Engineer: What surface does this nanobody cover on its target, a nuclear transport factor 2 family protein from an unclassified Bradyrhizobium?

Analyst: A mostly helical face, with hydrophobic side chains flanked by acidic ones. Every structure and binding effect here is computed rather than measured.

Engineer: The target is: MIERSHSDESAATIRELRSLSNVAIASREIQDILAIMHEDIKVITSYGKVHDGVGDAGQAFAKAFADPDFVTYLRQPLSIDVQGLEAAEVGNWSGEWKKEKIGGTYLARWSRGAKGWLVVAELFIPSARTSLGLS

The starting nanobody is: QVQLQESGGGLVQPGGSLRLSCAASGSDISNLNVGWYRQAPGKQREPVAISTRSGYIFYAEPVKGRFTISRDNAQNKVYLQMNSLKPEDTAVYYCWLFSRSTQRSSWGQGTQVTVSS

The two are predicted to dock like this:
């Protein structure tokens, strides 16, 4: 199926960009984290706080990196559905600190423009449980 | 135009070691993100190790402490040293290059790694 091969390439690109974002977070490279974000990105955190714009997102990462207990965030795509120049990503996220790991499900919207695929919105939903560790 | 050739796969006993090599041609890897992905039967292709253009290195959790990625920009090669191999490491391993500026990737044809008695 010809049209499916173009969508498969776009989904693969988005997975690769997400992998590089995970590397950038682990490496504290804010510029590389922001490089996949649209300037007008909207992020709803697992606490319900809204970050509006890539600058606000960057400050949130800078604040996380200033915490000496912070280890990393990880975003792992489960599915990516591409429709033309738009894509929907569903995945699992985790946040890790030295004494705590939390996680849940996220949704992300991607759009392809002149600069390639960029994340335009993210929603992080926390897991409802949790005992002594992450699940 | 970019071509990737993996080598170094094979059959090895648990606890053994292998060194994968990837020779790139048609592009200079010094400005690229490079890495290794793997795909086991019935599973999605997953990242194993990534060396970014800026020199940062990422390892997937199951391989931390056992695998080491390196690159030789002068020879245009990427390596994966795989120690303390386990049966769950059995997969086809793919060399991977990615340009952030074009958002284009290149993949090798893969090399089989089988860890079995």
């Amino acid at each position: 199926m010809i049209e499916r091969s173009h969508s498969d390439e776009s989904a693969a690109t988005i997975r690769e960009l997400r992998s590089l974002s995970n590397v950038a977070i682990a490496s504290r490279e804010i510029q590389d984290i922001l490089a996949i974000m649209h300037e007008d990105i909207k992020v709803i955190t697992s606490y319900g706080k809204v970050h509006d714009g890539v600058g606000d997102a960057g400050q949130a990462f800078a604040k996380a990196f200033a915490d000496p207990d912070f280890v990393t965030y990880l975003r792992q795509p489960l599915s990516i559905d591409v429709q033309g120049l738009e894509a929907a990503e569903v995945g699992n996220w985790s946040g890790e600190w030295k004494k705590e790991k939390i996680g849940g499900t996220y949704l992300a919207r991607w759009s392809r423009g002149a600069k390639g695929w960029l994340v335009v919105a993210e929603l992080f939903i926390p897991s409802a449980r949790t005992s002594l560790g992450l699940s | 135009q970019v071509q990737l050739q993996e080598s170094g796969g094979g059959l090895v006993q648990p606890g053994g070691s292998l060194r994968l090599s990837c020779a790139a041609s048609g592009s200079d890897i010094s400005n690229l993100n490079v890495g290794w992905y793997r795909q086991a039967p019935g599973k999605q292709r997953e990242p194993v190790a990534i060396s970014t253009r800026s020199g940062y290195i990422f390892y997937a959790e199951p391989v931390k402490g056992r695998f080491t990625i390196s690159r030789d920009n002068a020879q245009n090669k990427v390596y994966l040293q795989m120690n303390s191999l386990k049966p769950e490491d059995t997969a086809v391993y793919y060399c991977w290059l990615f340009s952030r500026s074009t958002q284009r990737s290149s993949w090798g044809q893969g090399t089989q790694v089988t860890v079995s008695s």

Numbering is sequential along each chain, with no antibody scheme. Each variant is compared with the parent, the best design so far.

In CDR3, binder F98 rests against target E16, L17 and L20. Is predicted binding stronger or weaker with F98->M?

Analyst: Stronger, so it joins the parent. M98 keeps E16 and L17 but leaves L20, and binder T52 loses target V23. The contacts don't explain the gain, though a flexible hydrophobic chain may fit the helix better than a ring.

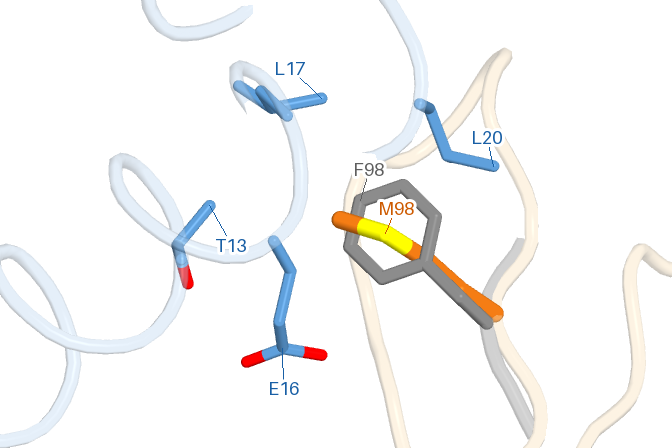
F98->M beside target E16, L17 and L20, with the old side chain gray, the new orange and target residues blue. Each close-up shows one of several predicted models, with close polar atoms joined by dashes; the text goes by what most predictions agree on, which may be fewer bonds.

Engineer: Binder Q103, in CDR3, touches target L17, G116 and W117 and hydrogen-bonds to the W117 backbone. Does Q103->N hold the target more firmly?

Analyst: No, far less firmly in the model. N103 keeps L17 but bonds to the target's A35 backbone instead, and binder R104 comes near the like-charged target R112. The shorter amide probably cannot reach W117.

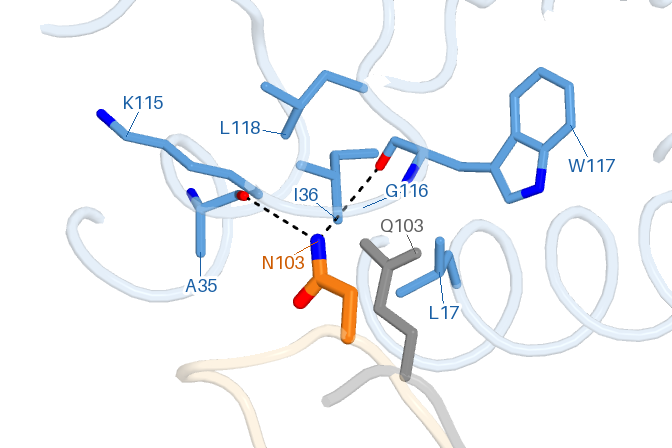
Q103->N with target L17, A35, G116 and W117.

Engineer: In CDR2, binder F58 lies against target V23. Does the F58->L variant bind more tightly?

Analyst: No, about as tightly by prediction, so F58 stays. L58 touches target N22 and V23, and binder I50 and T52 gain contacts, while binder Q44 loses a hydrogen bond to target R15. Either hydrophobic side chain seems adequate here.

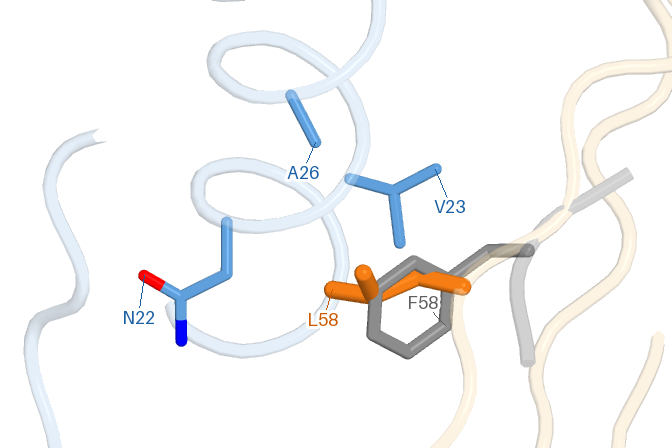
F58->L with target N22, V23 and A26.

Engineer: Binder R100, in CDR3, now touches target L20 and D32 and hydrogen-bonds to the D32 backbone. Would R100->N be worth keeping?

Analyst: Not especially; predicted binding barely changes. N100 only grazes L20 and D32, which suggests arginine's contacts bring little net benefit.

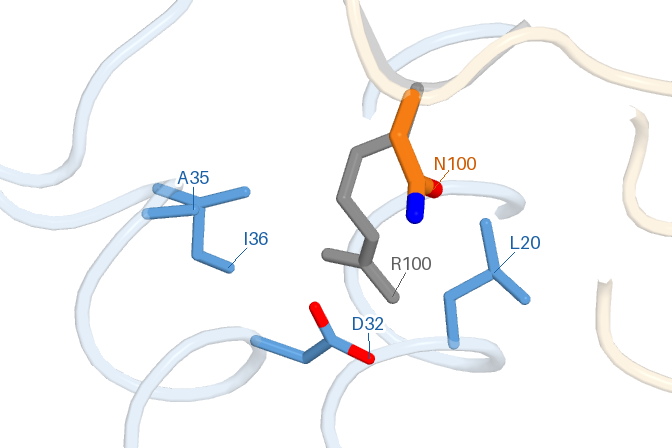
R100->N with target L20, D32, A35 and I36.

Engineer: Its neighbour S101 has no lasting contact with the target. Stronger or weaker with S101->Y?

Analyst: Weaker, as modelled. Tyrosine finds no stable partner either, so the contacts leave this loss unexplained.

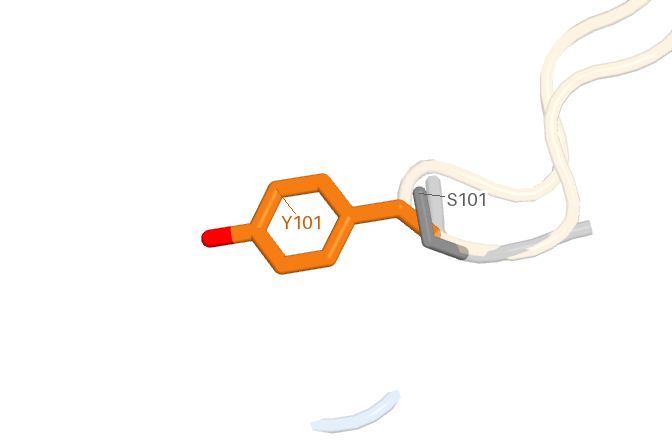
S101->Y, with no target residue near enough to draw.

Engineer: Binder M98 sits against target E16 and L17. I'm curious whether M98->Q gives a firmer hold.

Analyst: No, the predicted hold is much weaker. Q98 touches only target L20, and binder R100 loses its bond to the D32 backbone. Glutamine is about as long as methionine, so its polar tip is the likely problem among these leucines.

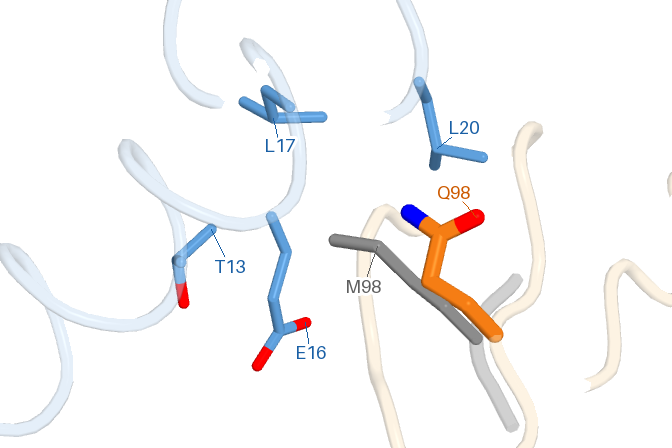
M98->Q with target E16, L17 and L20.

Engineer: Binder N33, in CDR1, touches target L20, and F58 touches target V23. Does N33->H/F58->E bind more tightly?

Analyst: No, it is predicted to bind far less tightly. Both positions keep their partners, but binder R100 loses target D32. A charge against valine could be costly, though the two mutations' effects cannot be separated.

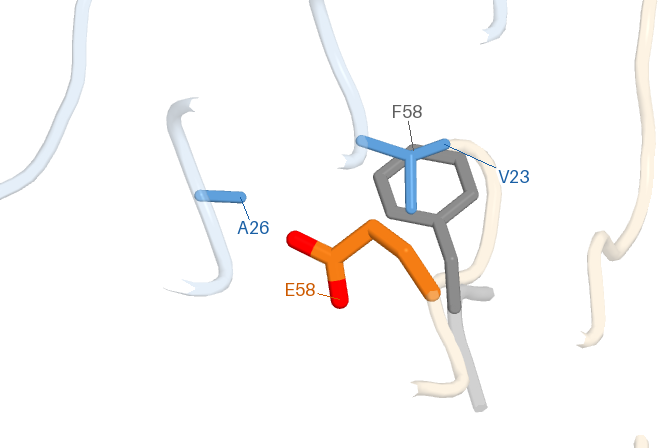
The F58->E mutation with target V23 and A26.

Engineer: Binder S105, in CDR3, hydrogen-bonds to target E16. Would adopting S105->Y pay off?

Analyst: No, computed binding drops sharply. The variant has no reliable bound arrangement, so its contacts can't be read. The ring may be too bulky for this spot.

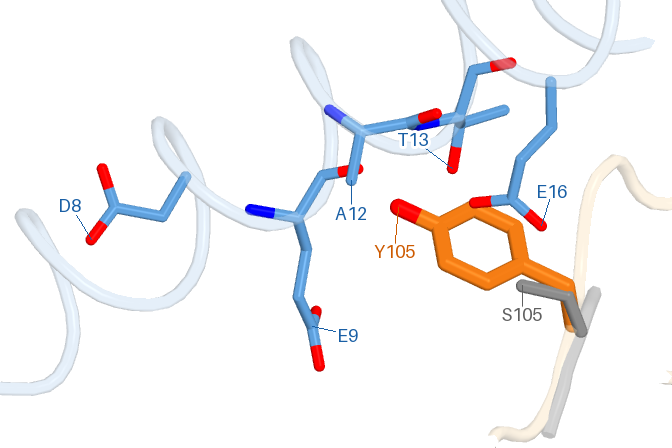
S105->Y laid onto the parent's pose, with target A12, T13 and E16.

Engineer: And S105->A, at that same bond to E16: stronger or weaker?

Analyst: Predicted to be weaker. Alanine scarcely reaches E16 and has no hydroxyl to offer its carboxylate, which suggests the hydrogen bond matters.

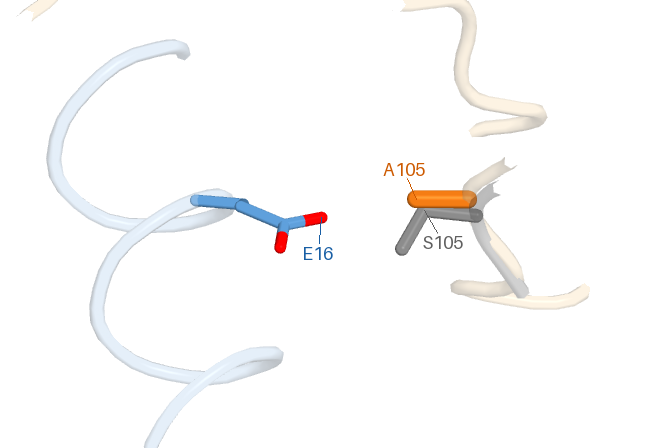
S105->A with target E16.

Engineer: Binder R100 still meets target L20 and D32. Does R100->L leave the target more firmly bound?

Analyst: Yes, more firmly in the prediction, and it is carried forward. L100 lies against target L20, D32 and A35, while binder M98 picks up L20. Although D32 is acidic, this site seems to reward hydrophobic packing more than arginine's charge or asparagine's amide.

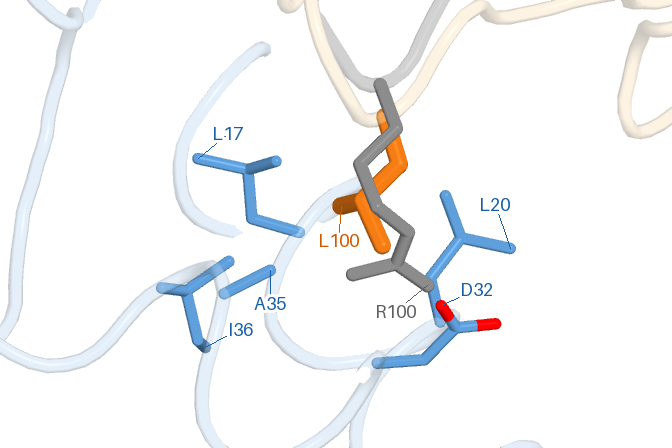
R100->L with target L20, D32, A35 and I36.

Engineer: With S105 bonded to target E16 in this parent, does S105->E bind more tightly?

Analyst: No, much less tightly, as computed. It puts a negative charge beside E16, and binder W96 loses its hydrogen bond to that glutamate while M98 loses contact with it. Repulsion probably outweighs the new contacts made by binder Y37 and L100.

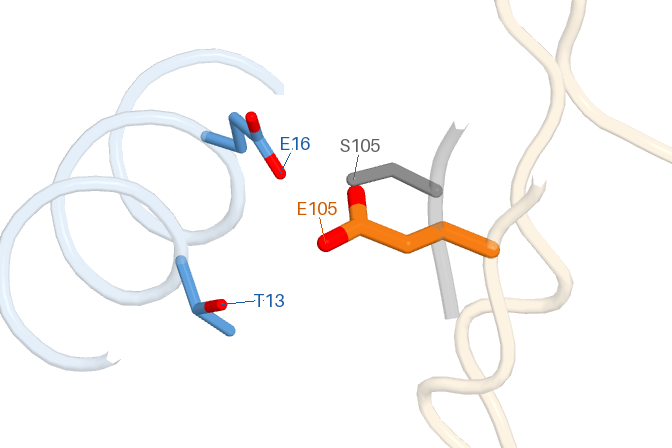
S105->E with target T13 and E16.

Engineer: Would S105->N be worth keeping in place of serine's link to E16?

Analyst: No, predicted binding declines. N105 still hydrogen-bonds to E16, so the bond alone is not enough. Serine's small size or its geometry may matter too.

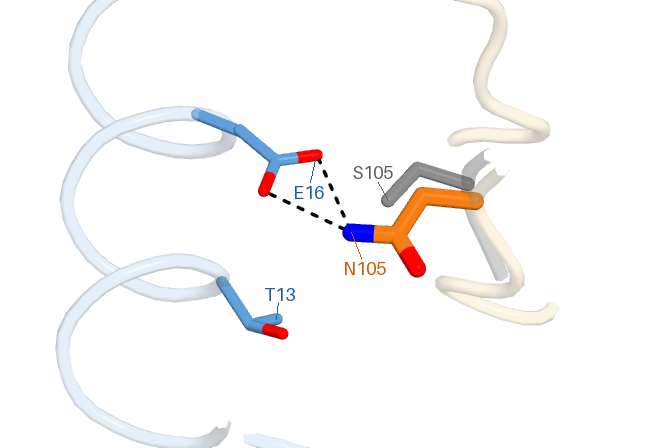
S105->N with target T13 and E16.

Engineer: Binder N33 rests on target L20. Which word fits N33->F, stronger or weaker?

Analyst: Weaker, by prediction. F33 still touches L20, but binder Y56 loses target V23. The ring gains no new partner and may crowd its neighbours.

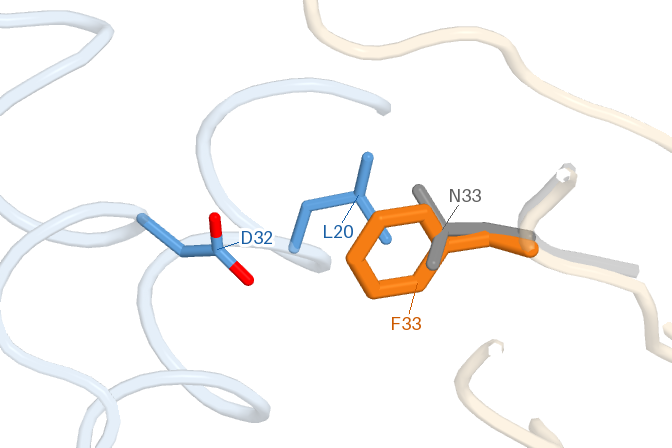
N33->F with target L20 and D32.

Engineer: In CDR2, binder T52 only brushes target V23, and I57 makes no consistent target contact. Is the hold firmer with T52->S/I57->P?

Analyst: Yes, it is modelled as firmer, and both enter the parent. S52 and P57 touch the target no more than their predecessors did. However, binder Y56 gives up V23 and hydrogen-bonds to the target's A26 backbone, while F58 adds N22 and A26. The loop may settle differently, but neither mutation can be credited alone.

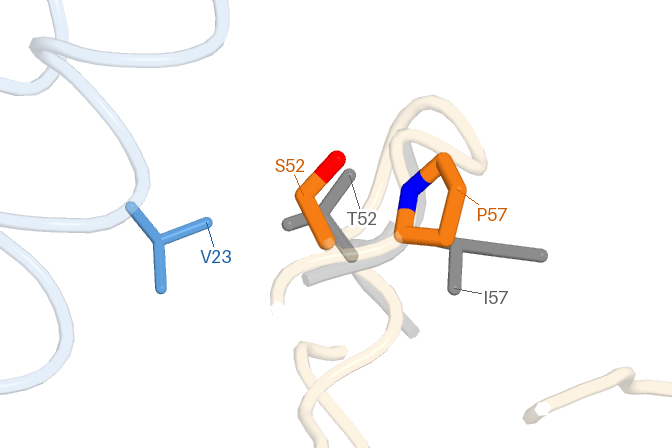
T52->S/I57->P with target V23.

Engineer: Binder F58 now covers target N22, V23 and A26, and M98 covers E16, L17 and L20. Does F58->L/M98->F bind more tightly?

Analyst: No, far less tightly in the model. L58 loses A26, F98 keeps methionine's partners, and binder framework residue W107 loses target E16. Phenylalanine at 98 fared worse before, and leucine at 58 may cost more in this parent, but their shares are unknown.

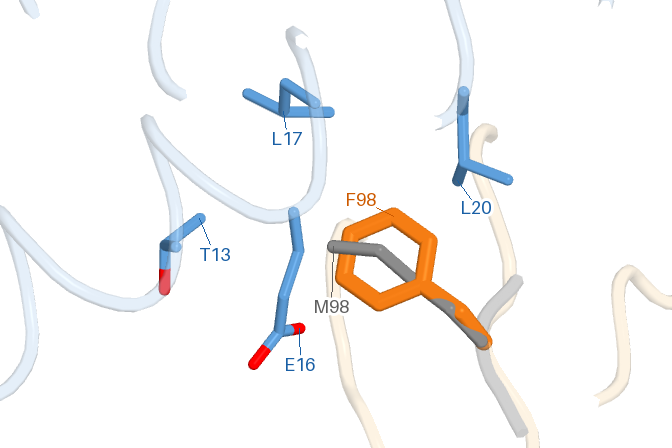
The M98->F mutation with target E16, L17 and L20.

Engineer: Which design comes out best, then?

Analyst: The one carrying T52->S/I57->P/F98->M/R100->L. It is predicted to bind far better than the start, with a confidently modelled interface.

Its sequence is: QVQLQESGGGLVQPGGSLRLSCAASGSDISNLNVGWYRQAPGKQREPVAISSRSGYPFYAEPVKGRFTISRDNAQNKVYLQMNSLKPEDTAVYYCWLMSLSTQRSSWGQGTQVTVSS

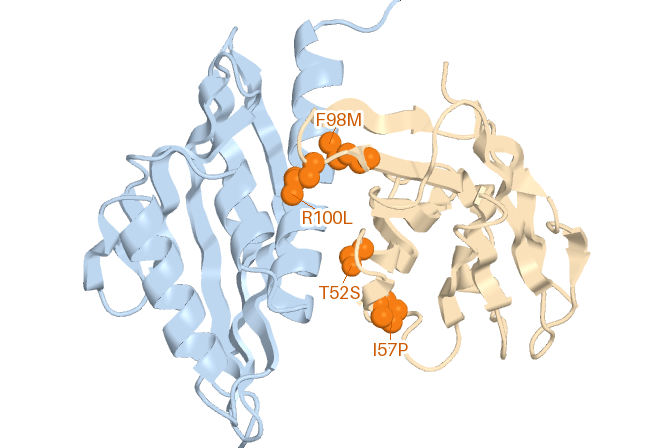
The final complex, with the target pale blue, the binder pale orange and the mutated side chains as orange spheres.

Engineer: What does this target want from a binder?

Analyst: The predictions favor hydrophobic cover over target L17, L20 and A35, from a flexible methionine at binder 98 and leucine at 100. They favor hydrogen bonds to target E16 from W96 and a small serine at 105, and a glutamine at 103 long enough to reach the target's W117 backbone. In CDR2, they favor S52 and P57 together, with Y56 and F58 lying along the target's N22 to S27 stretch. Binder R53 also forms a salt bridge with target D32, though no variant tests it.

They disfavor a polar amide at binder 98, a shorter one at 103, and the aromatic rings tried at 33, 101 and 105. Replacing S105 is predicted to cost binding in every form tried, most of all with a bulky ring or a negative charge facing E16.